# Reading an Antibody Interface on a Fimbrial Protein

The target is a fimbrial protein from Gammaproteobacteria, one of the family that builds hair-like filaments on bacterial surfaces; the sequence may be one domain of it. The binder is an antibody Fv, with a heavy chain (HC) and a light chain (LC). Structures and binding outcomes alike are computed estimates drawn from predicted interfaces; nothing here has been measured.

Target sequence: ALEGTEFARAQLSEAMTLASGLKTKVSDIFSQDGSCPANTAATAGIEKDTDINGKYVAKVTTGGTAAASGGCTIVATMKASDVATPLRGKTLTLTLGNADKGSYTWACTSNADNKYLPKTCQTATTTTP

Starting design, HC then LC: VH: EVQLVESGGGLIQPGGSLRLSCAASGLTLSDYVMHWVRQAPGKGLEWVSVLNLKGKTNYADSVKGRFTISRNNSKNTLYLQMNSLRAEDTAIYYCARALERGGFSWGQGTLVTVSS VL: DIQMTQSPSSVSASVGDRVTITCRASQGINTWLAWYQQKPGKAPQLLIYAADTLESGVPPRFSGSGSGTDFTLTITSLQPEDFASYYCQQNIDSNTATFGGGTKVEIK

Predicted complex (target, then binder):
């Protein structure tokens, strides 16, 4: 069955794709205005958060607190149903950084278990030599 | 150590003007969105003004047209120029830094009293 | 403009009591909500950011919850140092901030 790790990873890939689709617009607004757009209603060419959805993703919400280093966020929230059980209601967050150093970065974090996450979103595991 | 220290408060007559200062140490003010927040005696917190990373400003309706927020980067100091002061402007004025994680970090405040 | 309605305006409680304070936003603010504690003559101090995350050094008897429009601050076993005023705050777009009206927690 596809309810295992492979199925969950495919569902989170949608979250990454939808969140990543907003990177450029959020970066442009930050660089021009010094602010982080919040899309609880449609704003600045970004749709309302609940209107940005997919098969497995309920919404994609922009926000965050601007500082010189970045701080804007893009949060994909997984649906509460019709999604692998360990992912229900979990989020994948992209956070704008390095903006004061001339090369914007987007760090990925999530409250889903590492085994379901793209490698770039995984938290480091503790190892003992 | 990060510190925000407000100064310039005092007693002023209605219609007068006063400039508040907020000197920062341990951080570069222009890297952060900065706010002024006030608190009338015995009352709650009231947002007053913001200065963003690109120098854009916004004000509460109660002070719009009378107050001006600004910054001097070489002195690492935030200002609130208050003109046409009214009795209802009497408050402790706090300088606040918006934190990337959420919420504000506050100075200790400076008291402005507007009274005949 | 986002209004923050905080209740109750005051509560009388004893050491050891559970205290619950609520905030309601007039429109969705996701989790961009902070809670502050303020003692008389002092500046507000950040307790909770992002609706549910404790600021460093804040005792675990404080907790926050909520998203969207309805938020709660809970003190699970009131201590003498917790008698103070509490405020919620939204700052969703960094262009304004709006505070709740405050809750004074007093000794019974």

Residues are numbered sequentially along each chain. How does the starting design sit? In the model, HC Asp31 pairs backbone to backbone with target Ala68, while HC Tyr32 and Val33 rest on target Ala67 and Ala66. HC Leu53 covers target Phe30, Ala66 and Ala67. The side chains of HC Asn52 and Lys54 hydrogen-bond to the backbone of target Asp33 and Ser31, and HC Glu100 reaches target Ser69. On the other chain, LC Trp32 lies against target Gly63 and Gly64, and LC Ile92 against target Ala38.

Each round tests substitutions on the parent sequence, meaning the best design so far.

## HC Tyr32→Arg + LC Ile92→Leu

Q: What happens when HC Tyr32, in CDR-H1, becomes Arg and LC Ile92, in CDR-L3, becomes Leu?

A: The variant ranks lower, and the parent sequence stays. HC Tyr32 packs against target Ala67; Arg32 only grazes Ala67 and Ala68. LC Leu92 keeps target Ala38 and adds Thr40. A charged side chain probably suits this alanine surface less well than an aromatic ring, though the two changes are not separated.

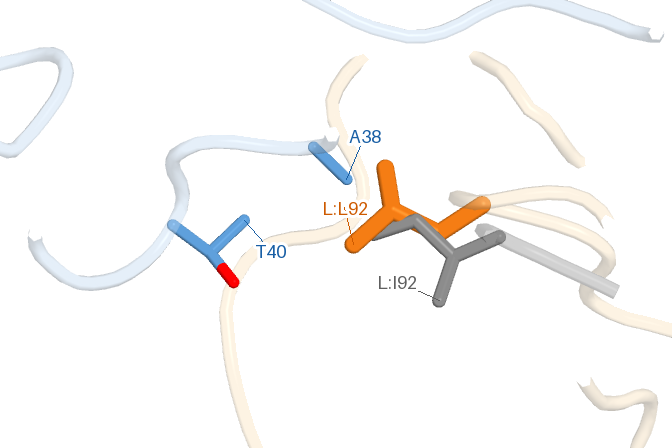
LC Ile92→Leu near target Ala38 and Thr40, with the old side chain gray, the new one orange and the target's residues blue. Here and below, any dashes link polar atoms that lie close in one sampled model; the text counts only contacts that most of the models share.

## HC Tyr32→Leu + HC Asn52→Pro

Q: Now HC Tyr32 becomes Leu, and HC Asn52, in CDR-H2, becomes Pro. How does the pair fare?

A: Computed binding goes far down, so neither substitution is kept. The model finds no dependable placement for the variant, and its new contacts cannot be read. What is at risk is the hydrogen bond from HC Asn52 to the backbone of target Asp33, which proline's side chain cannot make. That may contribute, but Leu32 could share the blame.

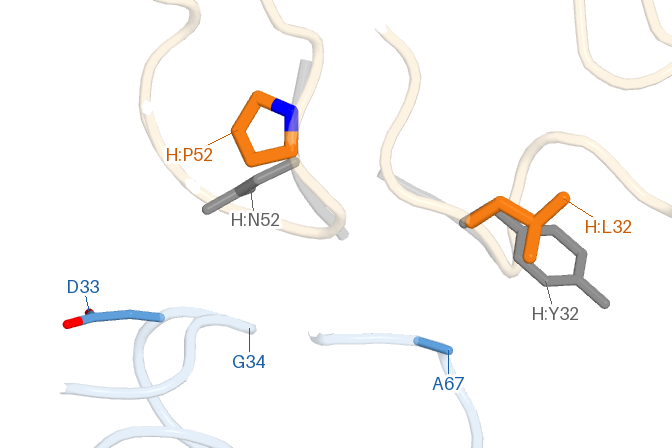
HC Asn52→Pro and HC Tyr32→Leu near target Asp33, Gly34 and Ala67.

## HC Asn52→Arg + HC Leu99→Trp

Q: Suppose HC Asn52 becomes Arg instead, while HC Leu99, in CDR-H3, becomes Trp?

A: This ranks far lower, and the parent sequence is unchanged. Again no trustworthy pose emerges. HC Asn52 holds the backbone of target Asp33, whereas HC Leu99 merely brushes target Thr65. Both newcomers are much larger than what they replace, so crowding is a plausible cause, but the round cannot say at which position.

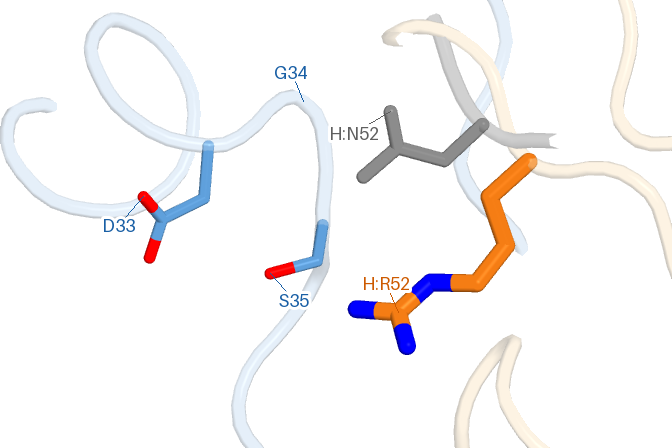
HC Asn52→Arg near target Asp33, Gly34 and Ser35.

## HC Glu100→Asp + LC Gly28→Leu

Q: What if HC Glu100, in CDR-H3, becomes Asp and LC Gly28, in CDR-L1, becomes Leu?

A: Computed binding falls a long way, and the parent sequence carries on. HC Glu100 packs on target Ala67 and hydrogen-bonds to Ser69; LC Gly28 just skims Thr40. The variant's placement is too uncertain to show what replaces them. Asp keeps the negative charge but is shorter, so it may not reach as far; bulky Leu28 is an equally open suspect.

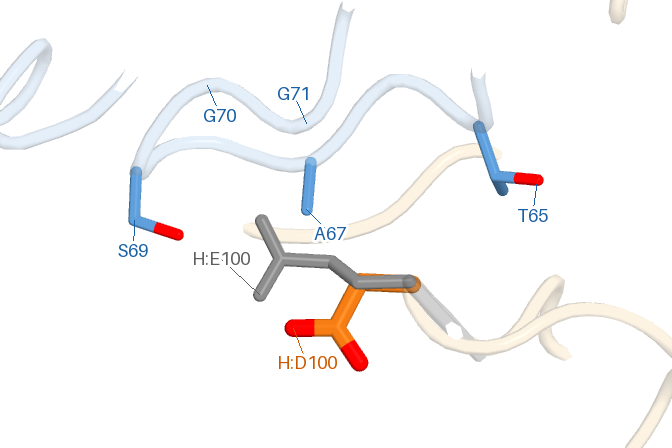
HC Glu100→Asp near target Thr65, Ala67, Ser69, Gly70 and Gly71.

## HC Lys54→Arg + LC Gly28→Phe

Q: HC Lys54, in CDR-H2, becomes Arg, and LC Gly28 becomes Phe. Does the interface gain or lose?

A: It ranks lower, though not drastically, and the parent sequence remains. HC Arg54 reproduces the contacts of Lys54: a hydrogen bond to the backbone of target Ser31, and packing on Asp33 and Gly34. LC Phe28 even gains packing on target Lys59 and Thr61, and LC Ser94 picks up a hydrogen bond to the backbone of Ala66. The contacts do not explain the drop.

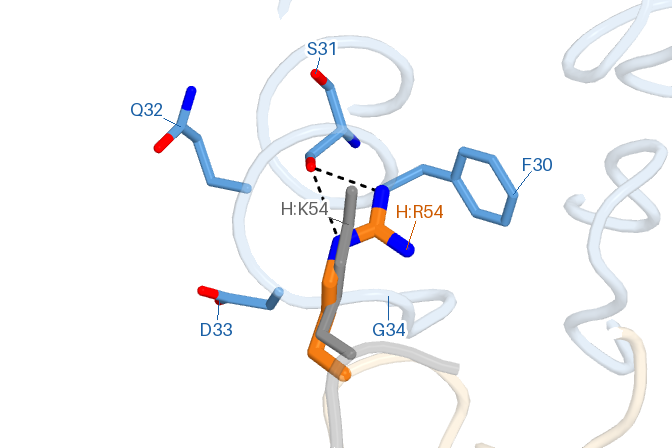
HC Lys54→Arg near target Phe30, Ser31, Gln32, Asp33 and Gly34.

## HC Asp31→Leu + HC Lys54→Thr

Q: What follows when HC Asp31, in CDR-H1, becomes Leu and HC Lys54 becomes Thr?

A: Computed binding goes far down; the parent sequence holds its place. No reliable pose is left to inspect. HC Asp31 contributes a backbone-to-backbone hydrogen bond with target Ala68, and HC Lys54 grips the backbone of Ser31. Thr is shorter and uncharged, so it probably cannot stand in for Lys, but the effect of Leu31 is not separated from it.

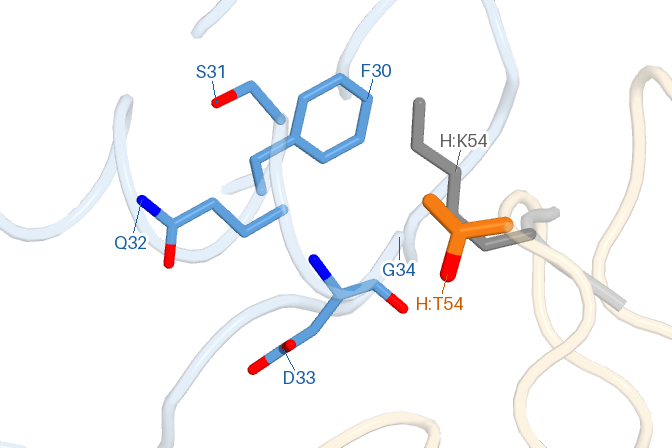
HC Lys54→Thr near target Phe30, Ser31, Gln32, Asp33 and Gly34.

## HC Leu53→Ala + HC Leu99→Trp

Q: HC Leu53, in CDR-H2, is cut back to Ala, and HC Leu99 becomes Trp. What is the result?

A: Far lower in rank, and the parent sequence stands. The variant has no dependable placement. HC Leu53 covers target Phe30, Ala66 and Ala67, and Ala offers much less nonpolar surface, a likely cost. Trp99 also accompanies the earlier large drop with Arg52, but it has not been tried alone.

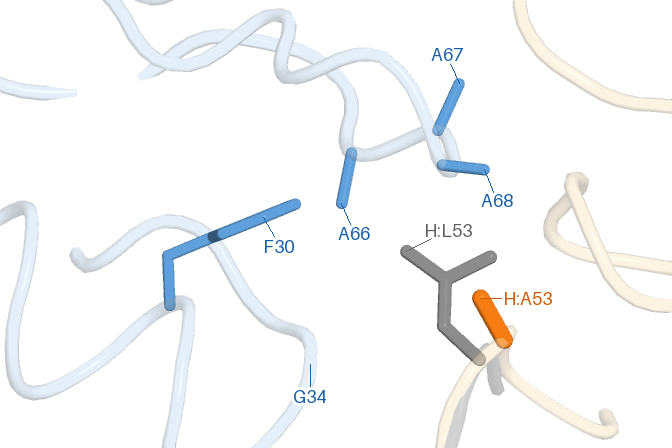
HC Leu53→Ala, laid onto the earlier design's pose, near target Phe30, Gly34, Ala66, Ala67 and Ala68.

## LC Trp32→Asn + LC Ile92→Leu

Q: LC Trp32, in CDR-L1, becomes Asn, and LC Ile92 becomes Leu. Where does this land?

A: It ranks higher, and both substitutions join the parent sequence. LC Trp32 gives up its packing on target Gly63 and Gly64, and Asn32 makes no steady contact. Meanwhile LC Leu92 packs on target Thr61 and forms a backbone-to-backbone hydrogen bond with Gly64, LC Gln27 packs on Thr40, and LC Ser94 hydrogen-bonds to the backbone of Gly64. Perhaps the smaller residue at 32 gives the light chain room to settle; the pair shares the credit.

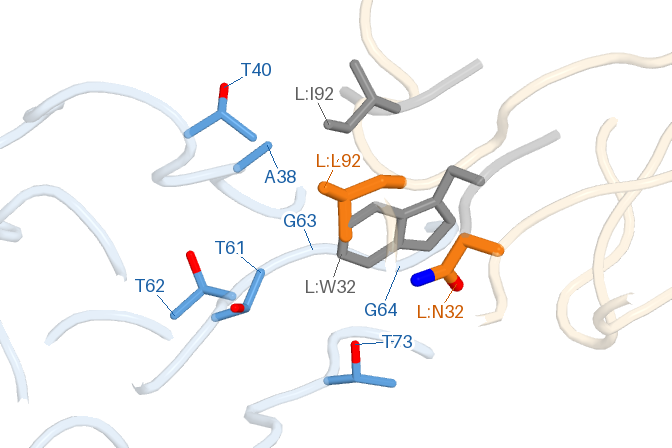
LC Ile92→Leu and LC Trp32→Asn near target Ala38, Thr40, Thr61, Thr62, Gly63, Gly64 and Thr73.

## HC Leu53→Thr + HC Lys56→Leu

Q: On this new parent sequence, what do HC Leu53→Thr and HC Lys56→Leu, both in CDR-H2, do?

A: Computed binding drops sharply, and neither is kept. HC Leu53 packs on target Phe30, Gly34, Ala66 and Ala67; Thr53 keeps only Ala67. HC Lys56 has a salt bridge with target Asp33, and Leu56 retains packing alone. HC Glu100 also loses its contacts with target Gly71, and LC Leu92 its bond with Gly64. Less nonpolar cover at 53 and a lost charge pair at 56 plausibly both hurt.

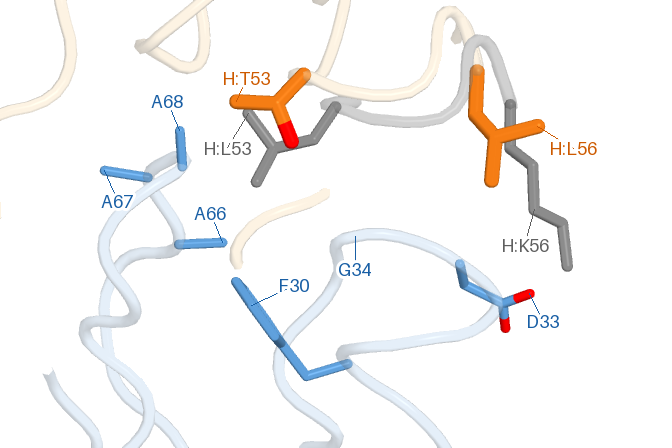
HC Leu53→Thr and HC Lys56→Leu near target Phe30, Asp33, Gly34, Ala66, Ala67 and Ala68.

## LC Leu92→Ser + LC Ser94→Lys

Q: Two CDR-L3 residues change: LC Leu92 becomes Ser and LC Ser94 becomes Lys. What does the model say?

A: It ranks far lower, leaving the parent sequence as it was. LC Leu92 loses target Thr61 and Gly64, and Ser92 only skims Ala38. LC Lys94 packs on target Ser35 but gives up the hydrogen bond to the backbone of Gly64. Packing by LC Gln27 on Thr40 and by LC Asp93 on Ala38 disappears too. Small, polar Ser probably cannot replace Leu's packing, though Lys94 may add to the damage.

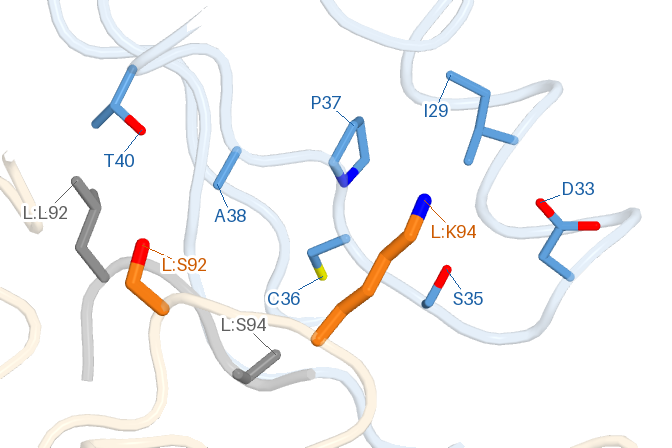
LC Leu92→Ser and LC Ser94→Lys near target Ile29, Asp33, Ser35, Cys36, Pro37, Ala38 and Thr40.

## HC Glu100→Asn + LC Leu92→Thr

Q: How does the design take HC Glu100→Asn together with LC Leu92→Thr?

A: Badly, by the computation: binding goes far down, and the parent sequence continues. The pose is not dependable. At stake are HC Glu100's hydrogen bonds to target Ser69 and the backbone of Gly71, and LC Leu92's contacts with Thr61 and Gly64. Asn is shorter than Glu and uncharged, a likely handicap, but Thr92 changes at the same time.

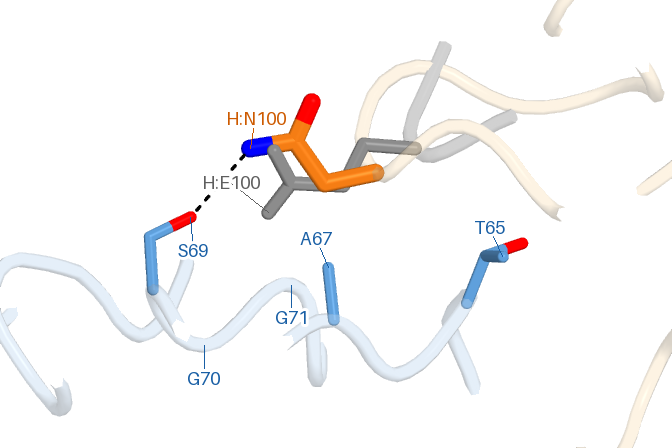
HC Glu100→Asn near target Thr65, Ala67, Ser69, Gly70 and Gly71.

## LC Asn30→Ile + LC Asn95→Thr

Q: What do LC Asn30→Ile, in CDR-L1, and LC Asn95→Thr, in CDR-L3, bring?

A: The variant ranks higher, and both changes enter the parent sequence. LC Asn30 only grazes target Lys59, Thr61, Val75 and Thr77; Ile30 packs firmly on Thr61 and Val75. Position 95 has no steady contact before or after. A nonpolar side chain facing Val75 is a reasonable explanation, though the pair is not split.

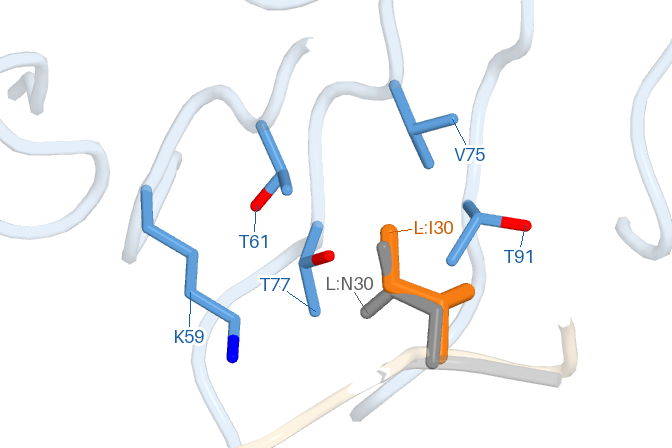
LC Asn30→Ile near target Lys59, Thr61, Val75, Thr77 and Thr91.

## LC Gln27→Tyr + LC Asn91→Thr

Q: LC Gln27, in CDR-L1, becomes Tyr, and LC Asn91, in CDR-L3, becomes Thr. Which way does the ranking move?

A: Up, and both are carried forward. LC Gln27 hydrogen-bonds to target Thr40; Tyr27 packs on Thr40, Lys48 and Asp49 and hydrogen-bonds to Asp49. LC Thr91 lightly touches Gly64 and Thr65, just as Asn91 does. The larger aromatic side chain may help by covering more of the target, but the round does not isolate it.

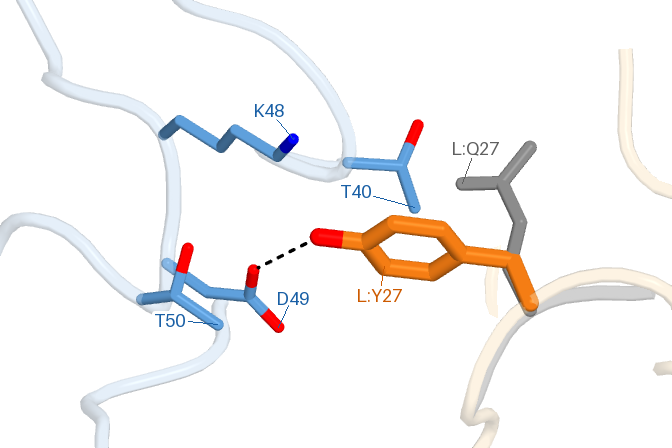
LC Gln27→Tyr near target Thr40, Lys48, Asp49 and Thr50.

## HC Lys56→His + LC Thr95→Val

Q: Can HC Lys56 become His while LC Thr95 becomes Val?

A: Computed binding holds about level, so the parent sequence is retained. HC Lys56's salt bridge with target Asp33 gives way to a hydrogen bond from His56 to that residue's backbone, plus packing. LC Thr95's faint touch on Ser35 and Cys36 vanishes with Val. His probably compensates by engaging the same target residue in another way.

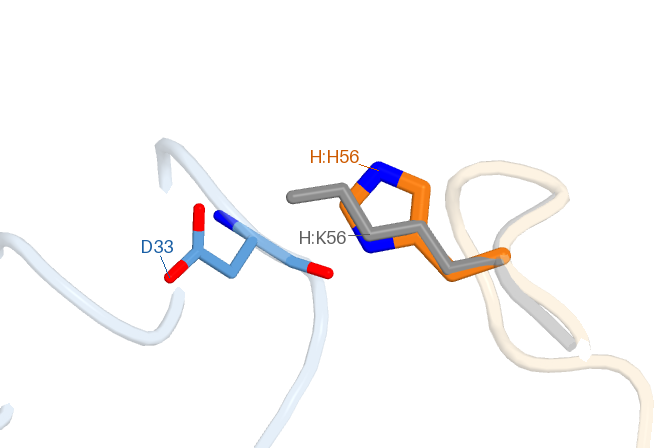
HC Lys56→His near target Asp33.

## HC Leu99→Ile + LC Asp93→Glu

Q: Two close relatives come in: HC Leu99→Ile and LC Asp93→Glu. Does the model notice?

A: Hardly; the rank is about the same, and the parent sequence stays. HC Ile99 brushes target Thr65 as Leu99 does, and LC Glu93 packs on Ala38 as Asp93 does. Similar polarity and unchanged contacts fit the flat result.

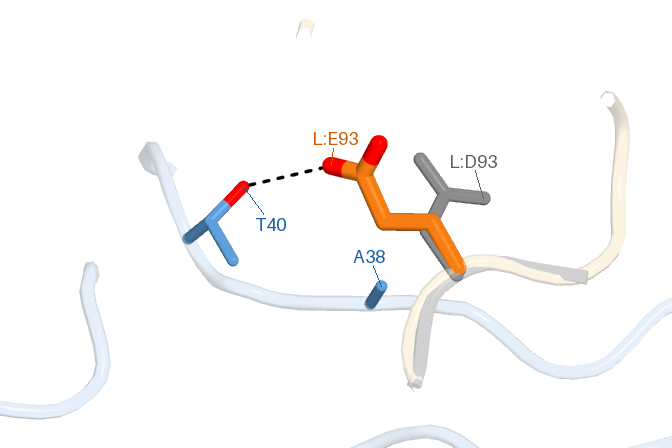
LC Asp93→Glu near target Ala38 and Thr40.

## LC Tyr27→Gln + LC Thr95→Asn

Q: What if LC Tyr27 returns to Gln and LC Thr95 returns to Asn?

A: There is no clear change in rank, and the parent sequence is kept. LC Gln27 holds only target Thr40, losing Lys48 and Asp49. LC Asn95, however, hydrogen-bonds to the backbone of Cys36, and HC Leu53 gains contacts with Gly34 while HC Lys54 loses its bond to Ser31. Gains and losses may offset one another, so Tyr27's own value remains unsettled.

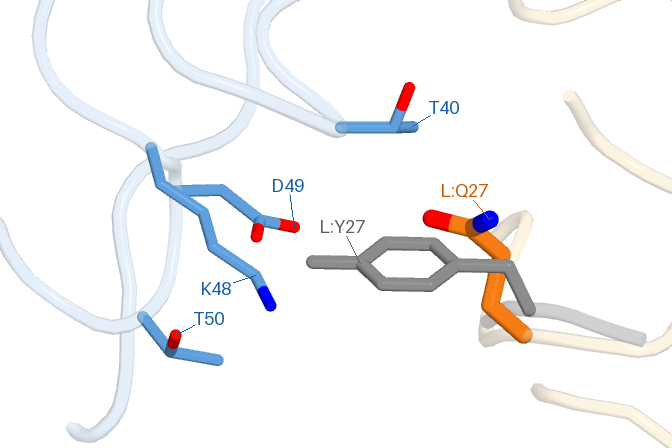
LC Tyr27→Gln near target Thr40, Lys48, Asp49 and Thr50.

## The design that stands at the end

The overall best is the parent sequence from the round that brings in LC Tyr27 and Thr91. It ranks far higher than the starting design, and every difference lies in LC: Tyr27, Ile30, Asn32, Thr91, Leu92 and Thr95.

Final design, HC then LC: VH: EVQLVESGGGLIQPGGSLRLSCAASGLTLSDYVMHWVRQAPGKGLEWVSVLNLKGKTNYADSVKGRFTISRNNSKNTLYLQMNSLRAEDTAIYYCARALERGGFSWGQGTLVTVSS VL: DIQMTQSPSSVSASVGDRVTITCRASYGIITNLAWYQQKPGKAPQLLIYAADTLESGVPPRFSGSGSGTDFTLTITSLQPEDFASYYCQQTLDSTTATFGGGTKVEIK

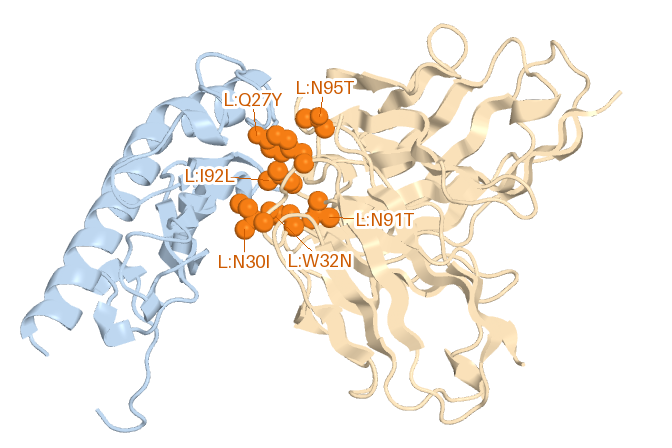
The whole final complex, target pale blue and binder pale orange, with side chains that differ from the start as orange spheres.

## What this target wants from a binder

The predictions favor a heavy chain that keeps its grip on target residues 30 to 34 and 66 to 69. HC 53 wants a sizeable nonpolar side chain: Ala and Thr both accompany large drops. HC 52 appears to want Asn, since Pro and Arg each come with a collapse. HC 54 seems to need a long, positive side chain; Arg keeps Lys's contacts, yet its round still ranks lower. HC 56 should engage target Asp33, by Lys or His. HC 100 favors Glu over the shorter Asp and Asn.

On the light chain, the predictions favor Leu at 92 over Ser or Thr, a nonpolar residue at 30 facing target Thr61 and Val75, and a small residue at 32. Tyr at 27 adds contacts, but Gln does about as well when Asn95 returns.

What is best avoided? Bulky residues at LC 28, Trp at HC 99 and Lys at LC 94 all appear in losing rounds. Each has a partner there, so these remain cautions, not proven faults.